# Replacements in a minibinder against a Fictibacillus SLAP domain-containing protein

The binder covers a surface made of short helices, neighbouring strands and loops on a SLAP domain-containing protein from Fictibacillus. It meets that surface with an opening loop and two helices. The structures and binding effects described here, however plausible, are computed rather than measured.

Target, possibly one domain of the protein: MQRLMFEQKWDQTISEQDRALITNLFEQSKHEEGAPVKFTFVRSALNHKGDLLVMCLLHHFGGETLTFSEQELTYYEKGSAVAQSVFTITHTALPPHTSMPWTFIFPKQTVMKQPTLAHGELRL

Starting binder, 64 residues: LEEFYFEFSEDEIITQPLAQFFLFYQELKEKAKGASEEEKKKLEEELEKNLSKLEKVLKEEKNQ

Co-folded model of the target and the binder:
């Protein structure tokens, strides 16, 4: 059975609005077939430097503890690659069959075209 | 408020709470556009509540 996990600091700071949104998205996406790791998009924004913040729900469907390390991710909008970078989640690992919300931050220099910020998709 | 600075960092303990608050703040700014005075007051209360959560987490990290 897939579980929803909040990293400790995430859990302490999340707004009640976002907790409800993420919980609903988890219930809608917890049984998706396909790759052992998938992402559900929540929302995105740009900061003042042009860095792209992408909040998502990271799904680990595999049966072993996942350490997310040196993993290249590409962010797409309408099928077009917008940003690509390499990420490590240092202070937490995902237990088997666990989904966790996370924000991936693409530095400005890794943003290849102007984001629309409407709806996006993260892929390995 | 629009001057909330967010910088990429390898320290995810600090970066994730900051990014989460930044994204929440952006949503509240959009909601405030065209909102009534009563609605704006409620949004400001929500912002202050979540800022307090963030400040507590960041303060605990400095004290460790």
């Amino acid at each position: 059975m897939q579980r929803l996990m909040f990293e400790q600091k995430w859990d302490q700071t999340i707004s009640e609005q976002d907790r409800a949104l993420i919980t609903n998205l988890f219930e809608q996406s917890k049984h998706e077939e396909g790759a052992p790791v998938k992402f559900t998009f929540v929302r995105s924004a740009l900061n003042h430097k042009g860095d792209l913040l992408v909040m998502c729900l990271l799904h680990h469907f595999g049966g072993e503890t996942l350490t997310f390390s040196e993993q290249e991710l590409t962010y797409y909008e309408k099928g077009s690659a917008v940003a690509q970078s390499v990420f490590t989640i240092t202070h937490t690992a995902l237990p088997p069959h666990t989904s966790m919300p996370w924000t991936f931050i693409f530095p400005k220099q890794t943003v290849m075209k102007q984001p629309t910020l409407a709806h996006g998709e993260l892929r390995l | 408020l629009e001057e909330f600075y967010f910088e990429f960092s390898e320290d995810e303990i600090i970066t994730q709470p900051l990014a989460q608050f930044f994204l929440f703040y952006q949503e509240l700014k959009e909601k405030a556009k065209g909102a009534s005075e009563e609605e704006k007051k409620k949004l400001e209360e929500e912002l202050e509540k979540n800022l307090s959560k963030l400040e507590k987490v960041l303060k605990e990290e400095k004290n460790q």

Each variant is built on and compared with the incumbent, the best design so far. Target residues are labelled as such, and all others are the binder's.

## Histidine in place of Pro17, arginine in place of Leu54

Pro17, in the first helix, rests on target Thr13, which Leu54 grazes from the second. Is this variant predicted to improve on the starting design?

No, it is a step backward. His17 hydrogen-bonds to target Thr13 and reaches target Lys9, but Asn50 and Lys53 lose packing. Arg54 adds no contact, and its charge may sit poorly near Lys53.

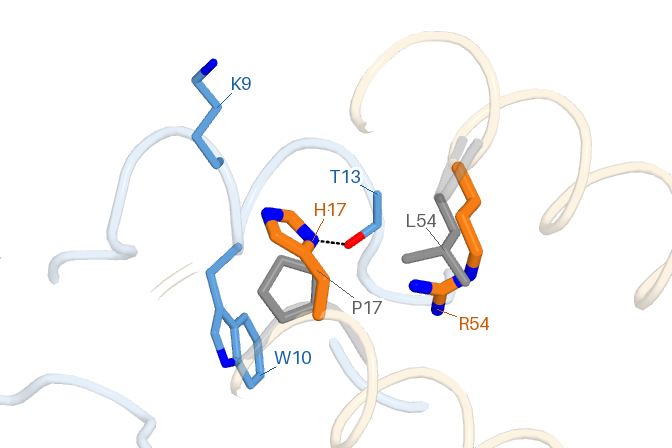
Histidine in place of Pro17 and arginine in place of Leu54 near target Lys9, Trp10 and Thr13, with old side chains gray, new ones orange and target residues blue. Here and below, any dashes link polar atoms that lie close in one sampled model; some don't hold up in repeat predictions, and the text doesn't count them.

## Leucine in place of Pro17, serine in place of Glu27

Pro17 touches target Thr13, and Glu27, further along the first helix, forms a salt bridge with target Arg43. Does this pair weaken or strengthen the predicted grip?

It strengthens it, and the variant becomes the incumbent. Leu17 packs against target Lys9 and Thr13, while Ser27 hydrogen-bonds to target Gln17. Leucine may supply both nonpolar surface and a steadier helix, though the replacements come together.

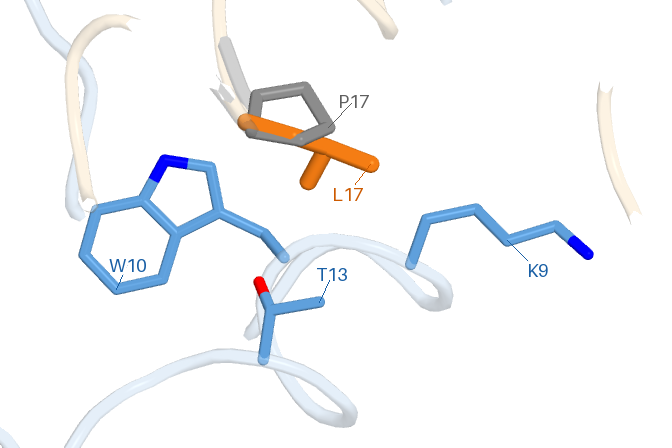
Leucine in place of Pro17, beside target Lys9, Trp10 and Thr13.

## Tryptophan in place of Phe6, alanine in place of Glu61

Phe6, in the loop, lies against target Asn47, Leu53 and Ile105, with a backbone hydrogen bond to the asparagine. Glu61, in the second helix, pairs with target Lys9. Do these replacements reduce predicted affinity?

No, they leave it about as is. Trp6 keeps only target Leu53, and Ala61 touches the lysine without a salt bridge, so the lost interactions appear dispensable.

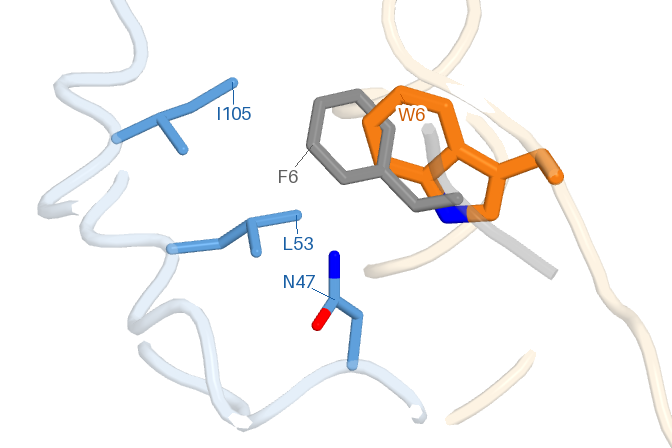
Tryptophan in place of Phe6, near target Asn47, Leu53 and Ile105.

## Glutamine in place of Phe8, glutamate in place of Ser27

The loop's Phe8 leans on target Ile105, and Ser27 bonds to target Gln17. Would the modelled complex be more or less stable?

About equally stable. Gln8 keeps the isoleucine contact, suggesting that no ring is needed, and Glu27 trades the hydrogen bond for its salt bridge with target Arg43.

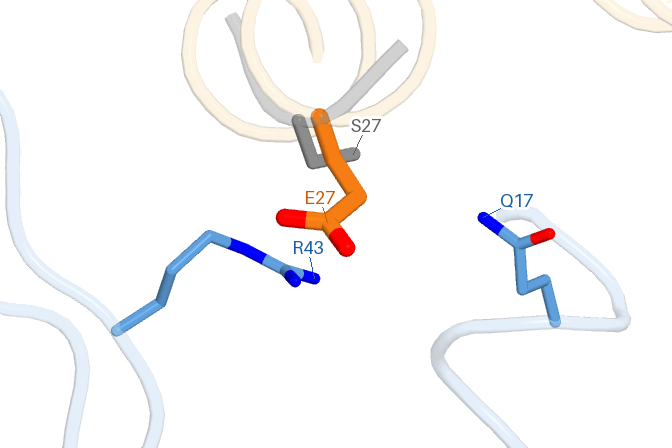
Glutamate in place of Ser27, with target Gln17 and Arg43.

## Asparagine in place of Gln20, tryptophan in place of Phe22

In the first helix, Gln20 hydrogen-bonds to target Thr13 and the backbone of target Trp10 and Ile14. Phe22 covers target Leu46, Asn47 and Leu53. Is the predicted effect positive, negative or null?

Null, most likely. Asn20 bonds to target Thr103 instead, and Trp22 to the backbone of target Leu46, perhaps offsetting what is lost.

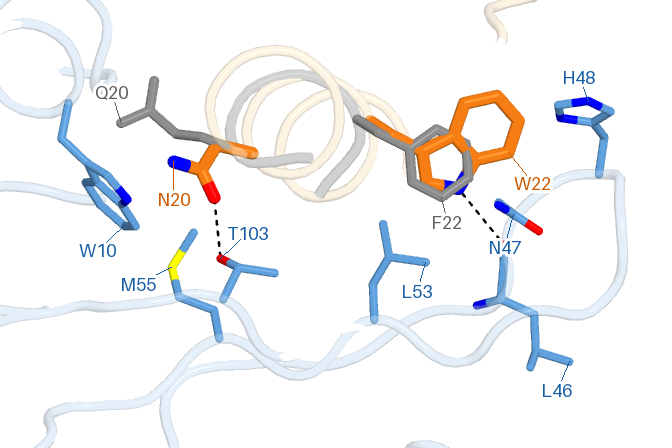
Asparagine in place of Gln20 and tryptophan in place of Phe22, among target Trp10, Leu46, Met55 and Thr103.

## Glutamate in place of Ser27, arginine in place of Lys40

Ser27 bonds to target Gln17, while Lys40, in the second helix, has no lasting target contact. Does this variant strengthen the predicted hold?

No, binding stays roughly where it was. The salt bridge to target Arg43 returns, and Arg40 remains off the interface. Serine and glutamate seem interchangeable here, which hints that Leu17 supplied the earlier gain.

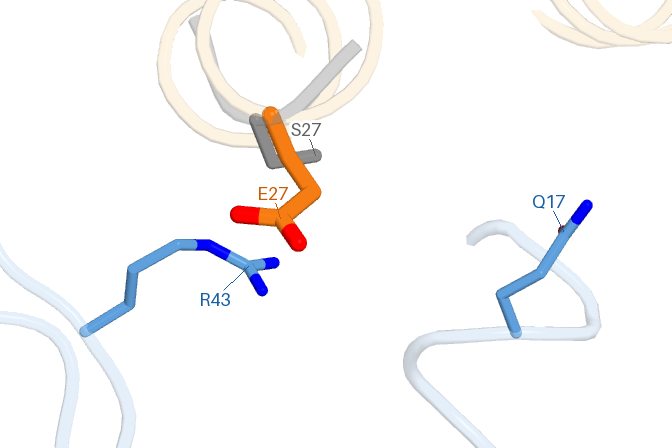
Glutamate in place of Ser27, near target Gln17 and Arg43.

## Histidine in place of Phe24, tyrosine in place of Lys53

From the first helix, Phe24 touches target Ser15. From the second, Lys53 touches target Thr13 and bonds to the backbone of target Ile14. Is an improvement on the incumbent predicted?

No, this is a setback. His24 retains its contact, while Tyr53 packs on target Gln12 and Thr13 without the backbone bond. That loss, or the more polar ring at 24, could be responsible.

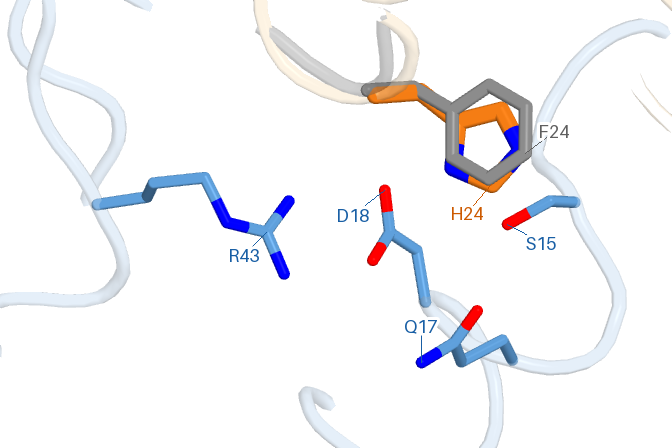
Histidine in place of Phe24, near target Ser15, Gln17, Asp18 and Arg43.

## Methionine in place of Gln26, isoleucine in place of Leu58

Gln26, in the first helix, only brushes target Ala45, and Leu58, in the second, makes no steady target contact. Is the modelled grip weaker or stronger?

Stronger, making this the incumbent. Met26 settles against target Ala45, and Leu17 and Phe24 extend to target Trp10 and Gln17 respectively. Methionine plausibly suits the alanine's nonpolar surface, although Ile58, still off the interface, may help indirectly.

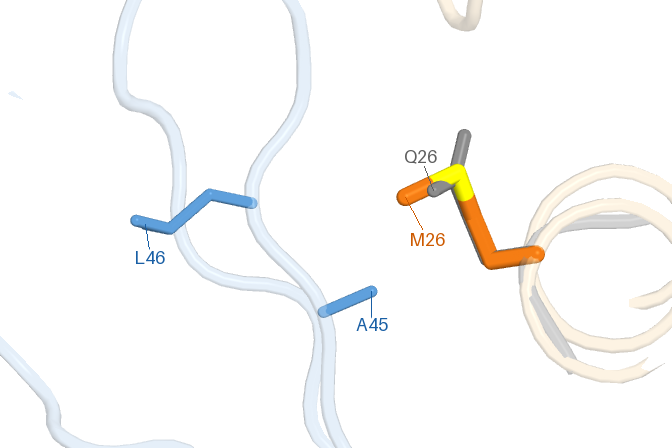
Methionine in place of Gln26, beside target Ala45 and Leu46.

## Tyrosine in place of Leu17, methionine in place of Leu28

Leu17 nestles against target Lys9, Trp10 and Thr13, while Leu28, in the same helix, skims target Gln17. Does predicted affinity fall?

Yes, it falls. Tyr17 leaves target Thr13 and bonds to target Glu7, while Met28 stays marginal. Gln16 and Gln20 lose hydrogen bonds to target Trp10, suggesting that the ring crowds its neighbours.

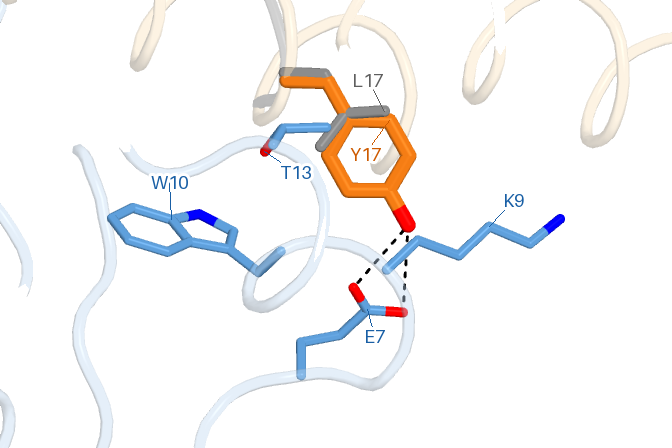
Tyrosine in place of Leu17, with target Glu7, Lys9, Trp10 and Thr13.

## Leucine in place of Glu7, proline in place of Leu23

The loop's Glu7 bonds to target His48. Leu23, midway along the first helix, spans target Arg43, Ser44, Ala45, Leu53 and Met55. Would the computed complex gain or lose stability?

It would be far less stable. Pro23 misses target Ser44 and Met55, and Leu7 shifts onto target Asn47 and Leu53, where Phe6 loses its hold. Proline lacks the backbone amide hydrogen that a helix needs, so distortion is a likely contributor.

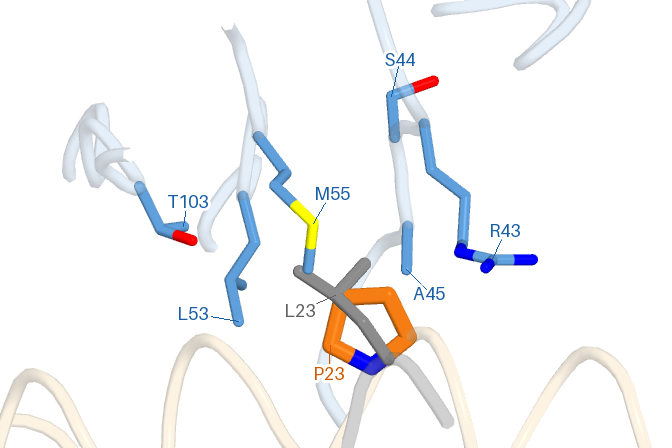
Proline in place of Leu23, facing target Arg43, Ser44, Ala45, Leu53 and Met55.

## Arginine in place of Glu12, glutamine in place of Lys31

Early in the first helix, Glu12 packs against target Ile89, Thr90 and Trp102 and bonds to the backbone of target Thr90 and His91. Lys31, much further along, bonds to target Gln17. How does this pair rate for predicted affinity?

Probably null. Gln31 preserves its bond, but Arg12 merely touches target Thr90. New contacts from Gln16 and Ala19 may compensate.

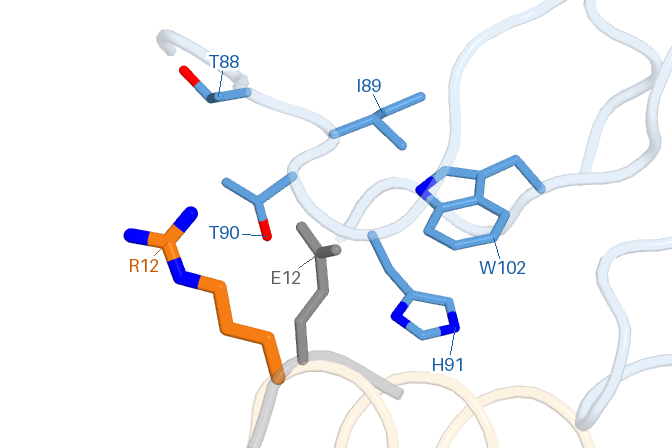
Arginine in place of Glu12, near target Ile89, Thr90, His91 and Trp102.

## Methionine in place of Leu17, proline in place of Ala19

Leu17 meets target Lys9, Trp10 and Thr13, and nearby Ala19 rests on target Thr103. Is the binder expected to hold on more tightly?

No, predicted binding gets much weaker. Met17 loses target Trp10, and although Pro19 adds target Ile105, Phe6 slips off target Asn47 and Leu53. Proline within the helix is again a suspect, though methionine may share the blame.

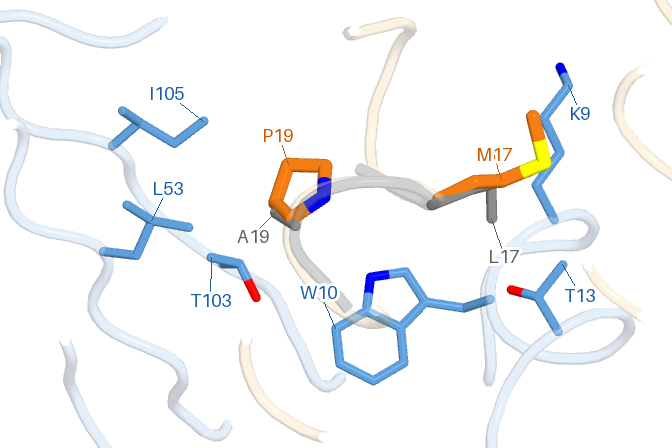
Methionine in place of Leu17 and proline in place of Ala19, near target Trp10, Thr13, Thr103 and Ile105.

## Isoleucine in place of Leu17, aspartate in place of Gln20

These residues, a turn apart, both touch target Trp10 and Thr13, with Gln20 supplying hydrogen bonds. Is this variant predicted to beat the incumbent?

No, it is a large step backward. Ile17 loses target Thr13, and Asp20 gives up the hydrogen bonds and lies close to target Asp18. Since similarly sized asparagine is tolerated at 20, charge repulsion is a plausible cause, though isoleucine also suits helices less well than leucine.

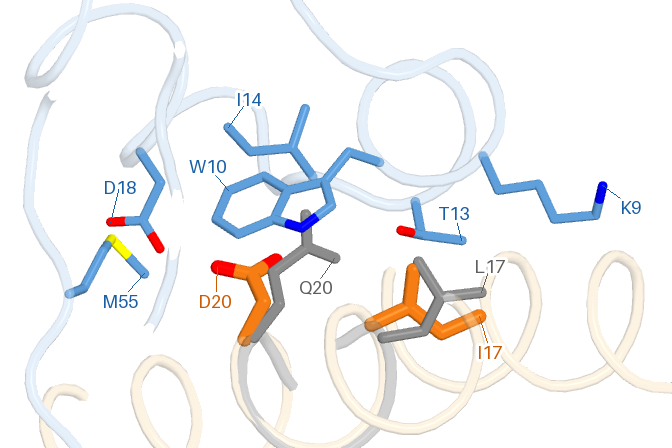
Isoleucine in place of Leu17 and aspartate in place of Gln20, with target Trp10, Thr13, Ile14 and Asp18.

## Methionine in place of Ile13, lysine in place of Leu54

Ile13, in the first helix, contacts target Glu7, Lys9, His91 and Trp102, while Leu54 grazes target Thr13. Which way does the predicted grip move?

It weakens. Met13 keeps the same partners and Lys54 bonds to the backbone of target Thr13, but Glu7, Leu17 and Gln20 lose some packing. Both variants with a positive charge at 54 fall behind, perhaps because leucine there supports the binder's fold.

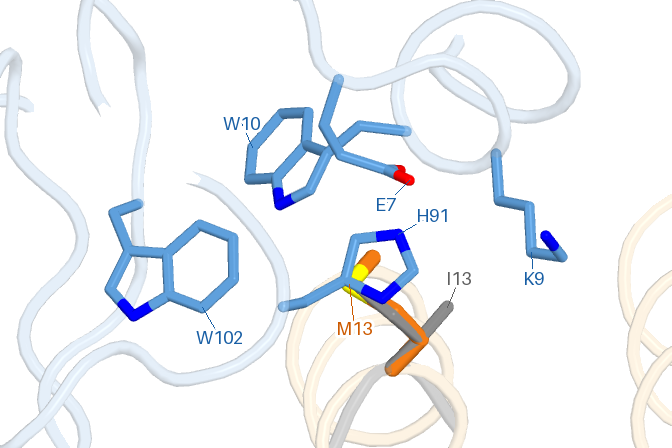
Methionine in place of Ile13, among target Glu7, Lys9, His91 and Trp102.

## Valine in place of Phe8, leucine in place of Asn50

Phe8 touches target Ile105, and Asn50, in the second helix, touches target Ser15. Do these replacements lower computed affinity?

No, it is essentially unchanged. Both new side chains keep those partners, suggesting that neither site is demanding.

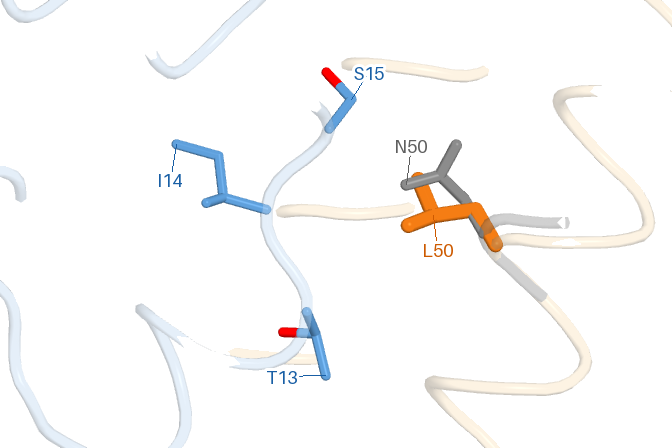
Leucine in place of Asn50, beside target Thr13, Ile14 and Ser15.

## Lysine in place of Leu28, glutamine in place of Asn50

Leu28 skims target Gln17, and Asn50 rests on target Ser15. Would the modelled complex be more or less stable?

About as stable. Lys28 bonds to target Gln17 and Gln50 to the backbone of target Thr13, but Gln16 and Ser27 lose hydrogen bonds, so the changes may cancel.

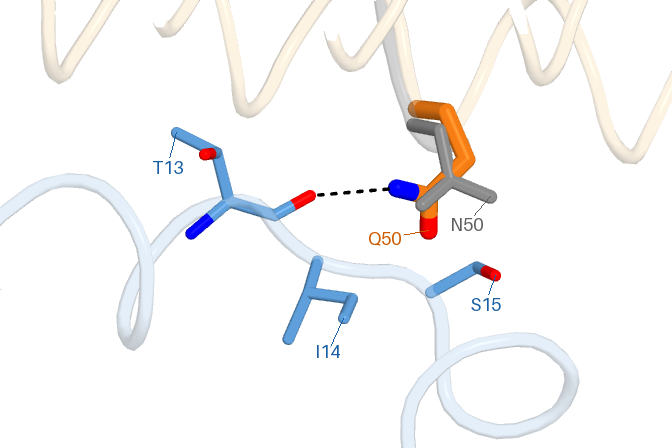
Glutamine in place of Asn50, beside target Thr13, Ile14 and Ser15.

## Asparagine in place of Ile13, threonine in place of Lys31

Ile13 sits among target Glu7, Lys9, His91 and Trp102, and Lys31 bonds to target Gln17. Is the expected effect on affinity positive, negative or null?

Most likely null. Asn13 keeps only target His91, now with a hydrogen bond, and Thr31 has no steady partner. Glu12 also loses contacts, which gains at Gln16 may offset.

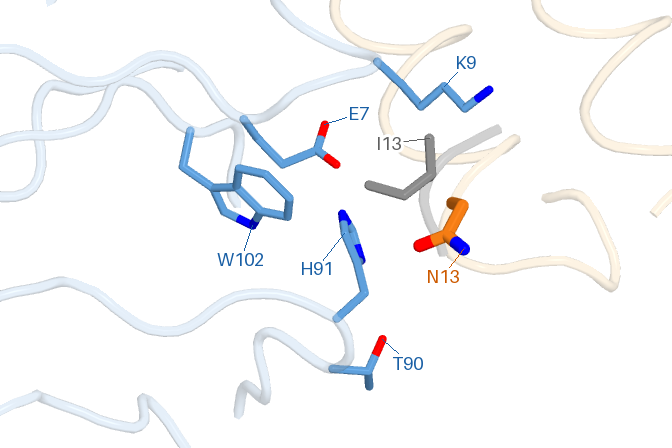
Asparagine in place of Ile13, near target Glu7, Lys9, His91 and Trp102.

## Glutamine in place of Glu12, leucine in place of Asn50

Glu12 bonds to the target loop at Thr90 and His91, and Asn50 touches target Ser15. Does this pair tighten the predicted hold?

No, binding gets weaker. Gln12 bonds to target Thr88 and Thr90, Leu50 keeps its contact, and Phe6, Glu7 and Ile13 lose interactions. Leu50 is tolerated in another pairing, which points toward Gln12, but lost negative charge cannot be the whole reason, given the result with arginine.

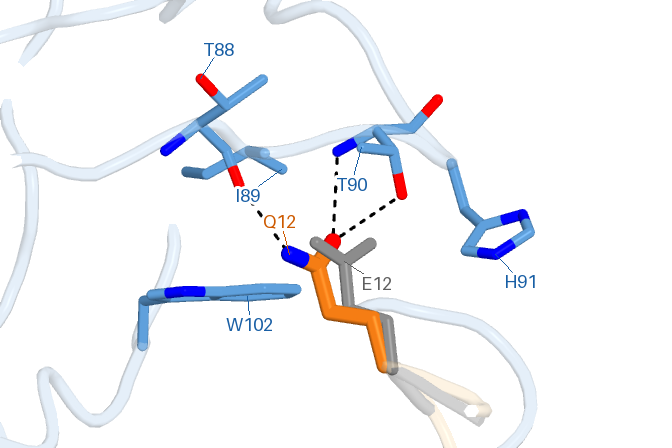
Glutamine in place of Glu12, with target Thr88, Thr90, His91 and Trp102.

## Asparagine in place of Glu12, tyrosine in place of Glu61

Glu12 engages target Ile89, Thr90, His91 and Trp102, while Glu61 now only brushes target Lys9. Is this variant a predicted improvement?

No, it falls behind. Tyr61 packs against the lysine, but Asn12 scarcely reaches target His91. Arg12 sheds the same hydrogen bonds without penalty, so the contacts do not fully explain the drop.

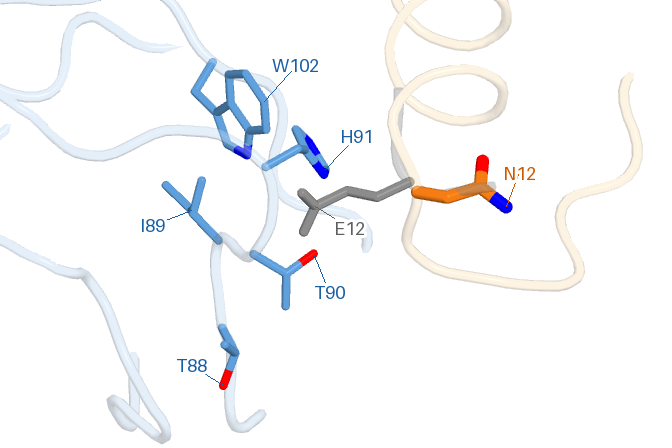
Asparagine in place of Glu12, near target Ile89, Thr90, His91 and Trp102.

## The resulting design

The overall best carries Leu17, Met26, Ser27 and Ile58. It is predicted to bind far better than the starting design, with a confidently modelled interface.

Its sequence: LEEFYFEFSEDEIITQLLAQFFLFYMSLKEKAKGASEEEKKKLEEELEKNLSKLEKVIKEEKNQ

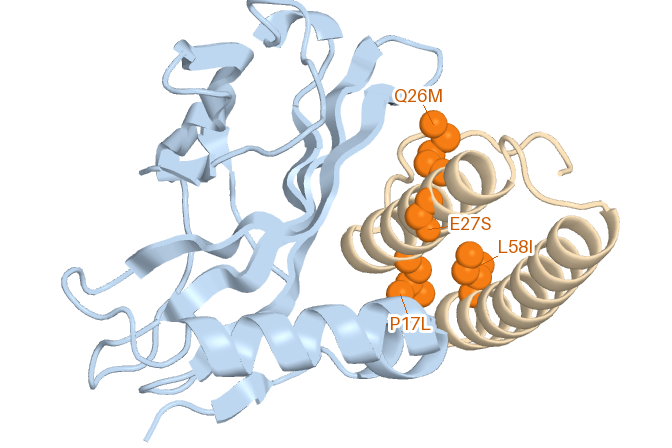
The whole final complex, with the target pale blue, the binder pale orange and side chains that differ from the start as orange spheres.

## What this target wants

The predictions favor an intact first helix carrying most of the interface. They prefer leucine at 17, against target Lys9, Trp10 and Thr13, and a neutral amide at 20, near target Trp10. Nonpolar Phe22, Leu23 and Met26 cover the target strands around Ala45 and Leu46. Glu12 and Gln16 supply hydrogen bonds, to the target's Thr90 loop and to target Trp10 and Thr103 respectively, and Lys53 reaches the backbone of target Ile14. Positions 8, 27, 31 and 50 appear permissive.

The predictions most disfavor variants with proline at 19 or 23, or aspartate at 20 near target Asp18. They also lean against aromatic rings at 17, positive charge at 54, and glutamine or asparagine at 12. Every replacement comes paired with another, so these individual preferences remain inferences.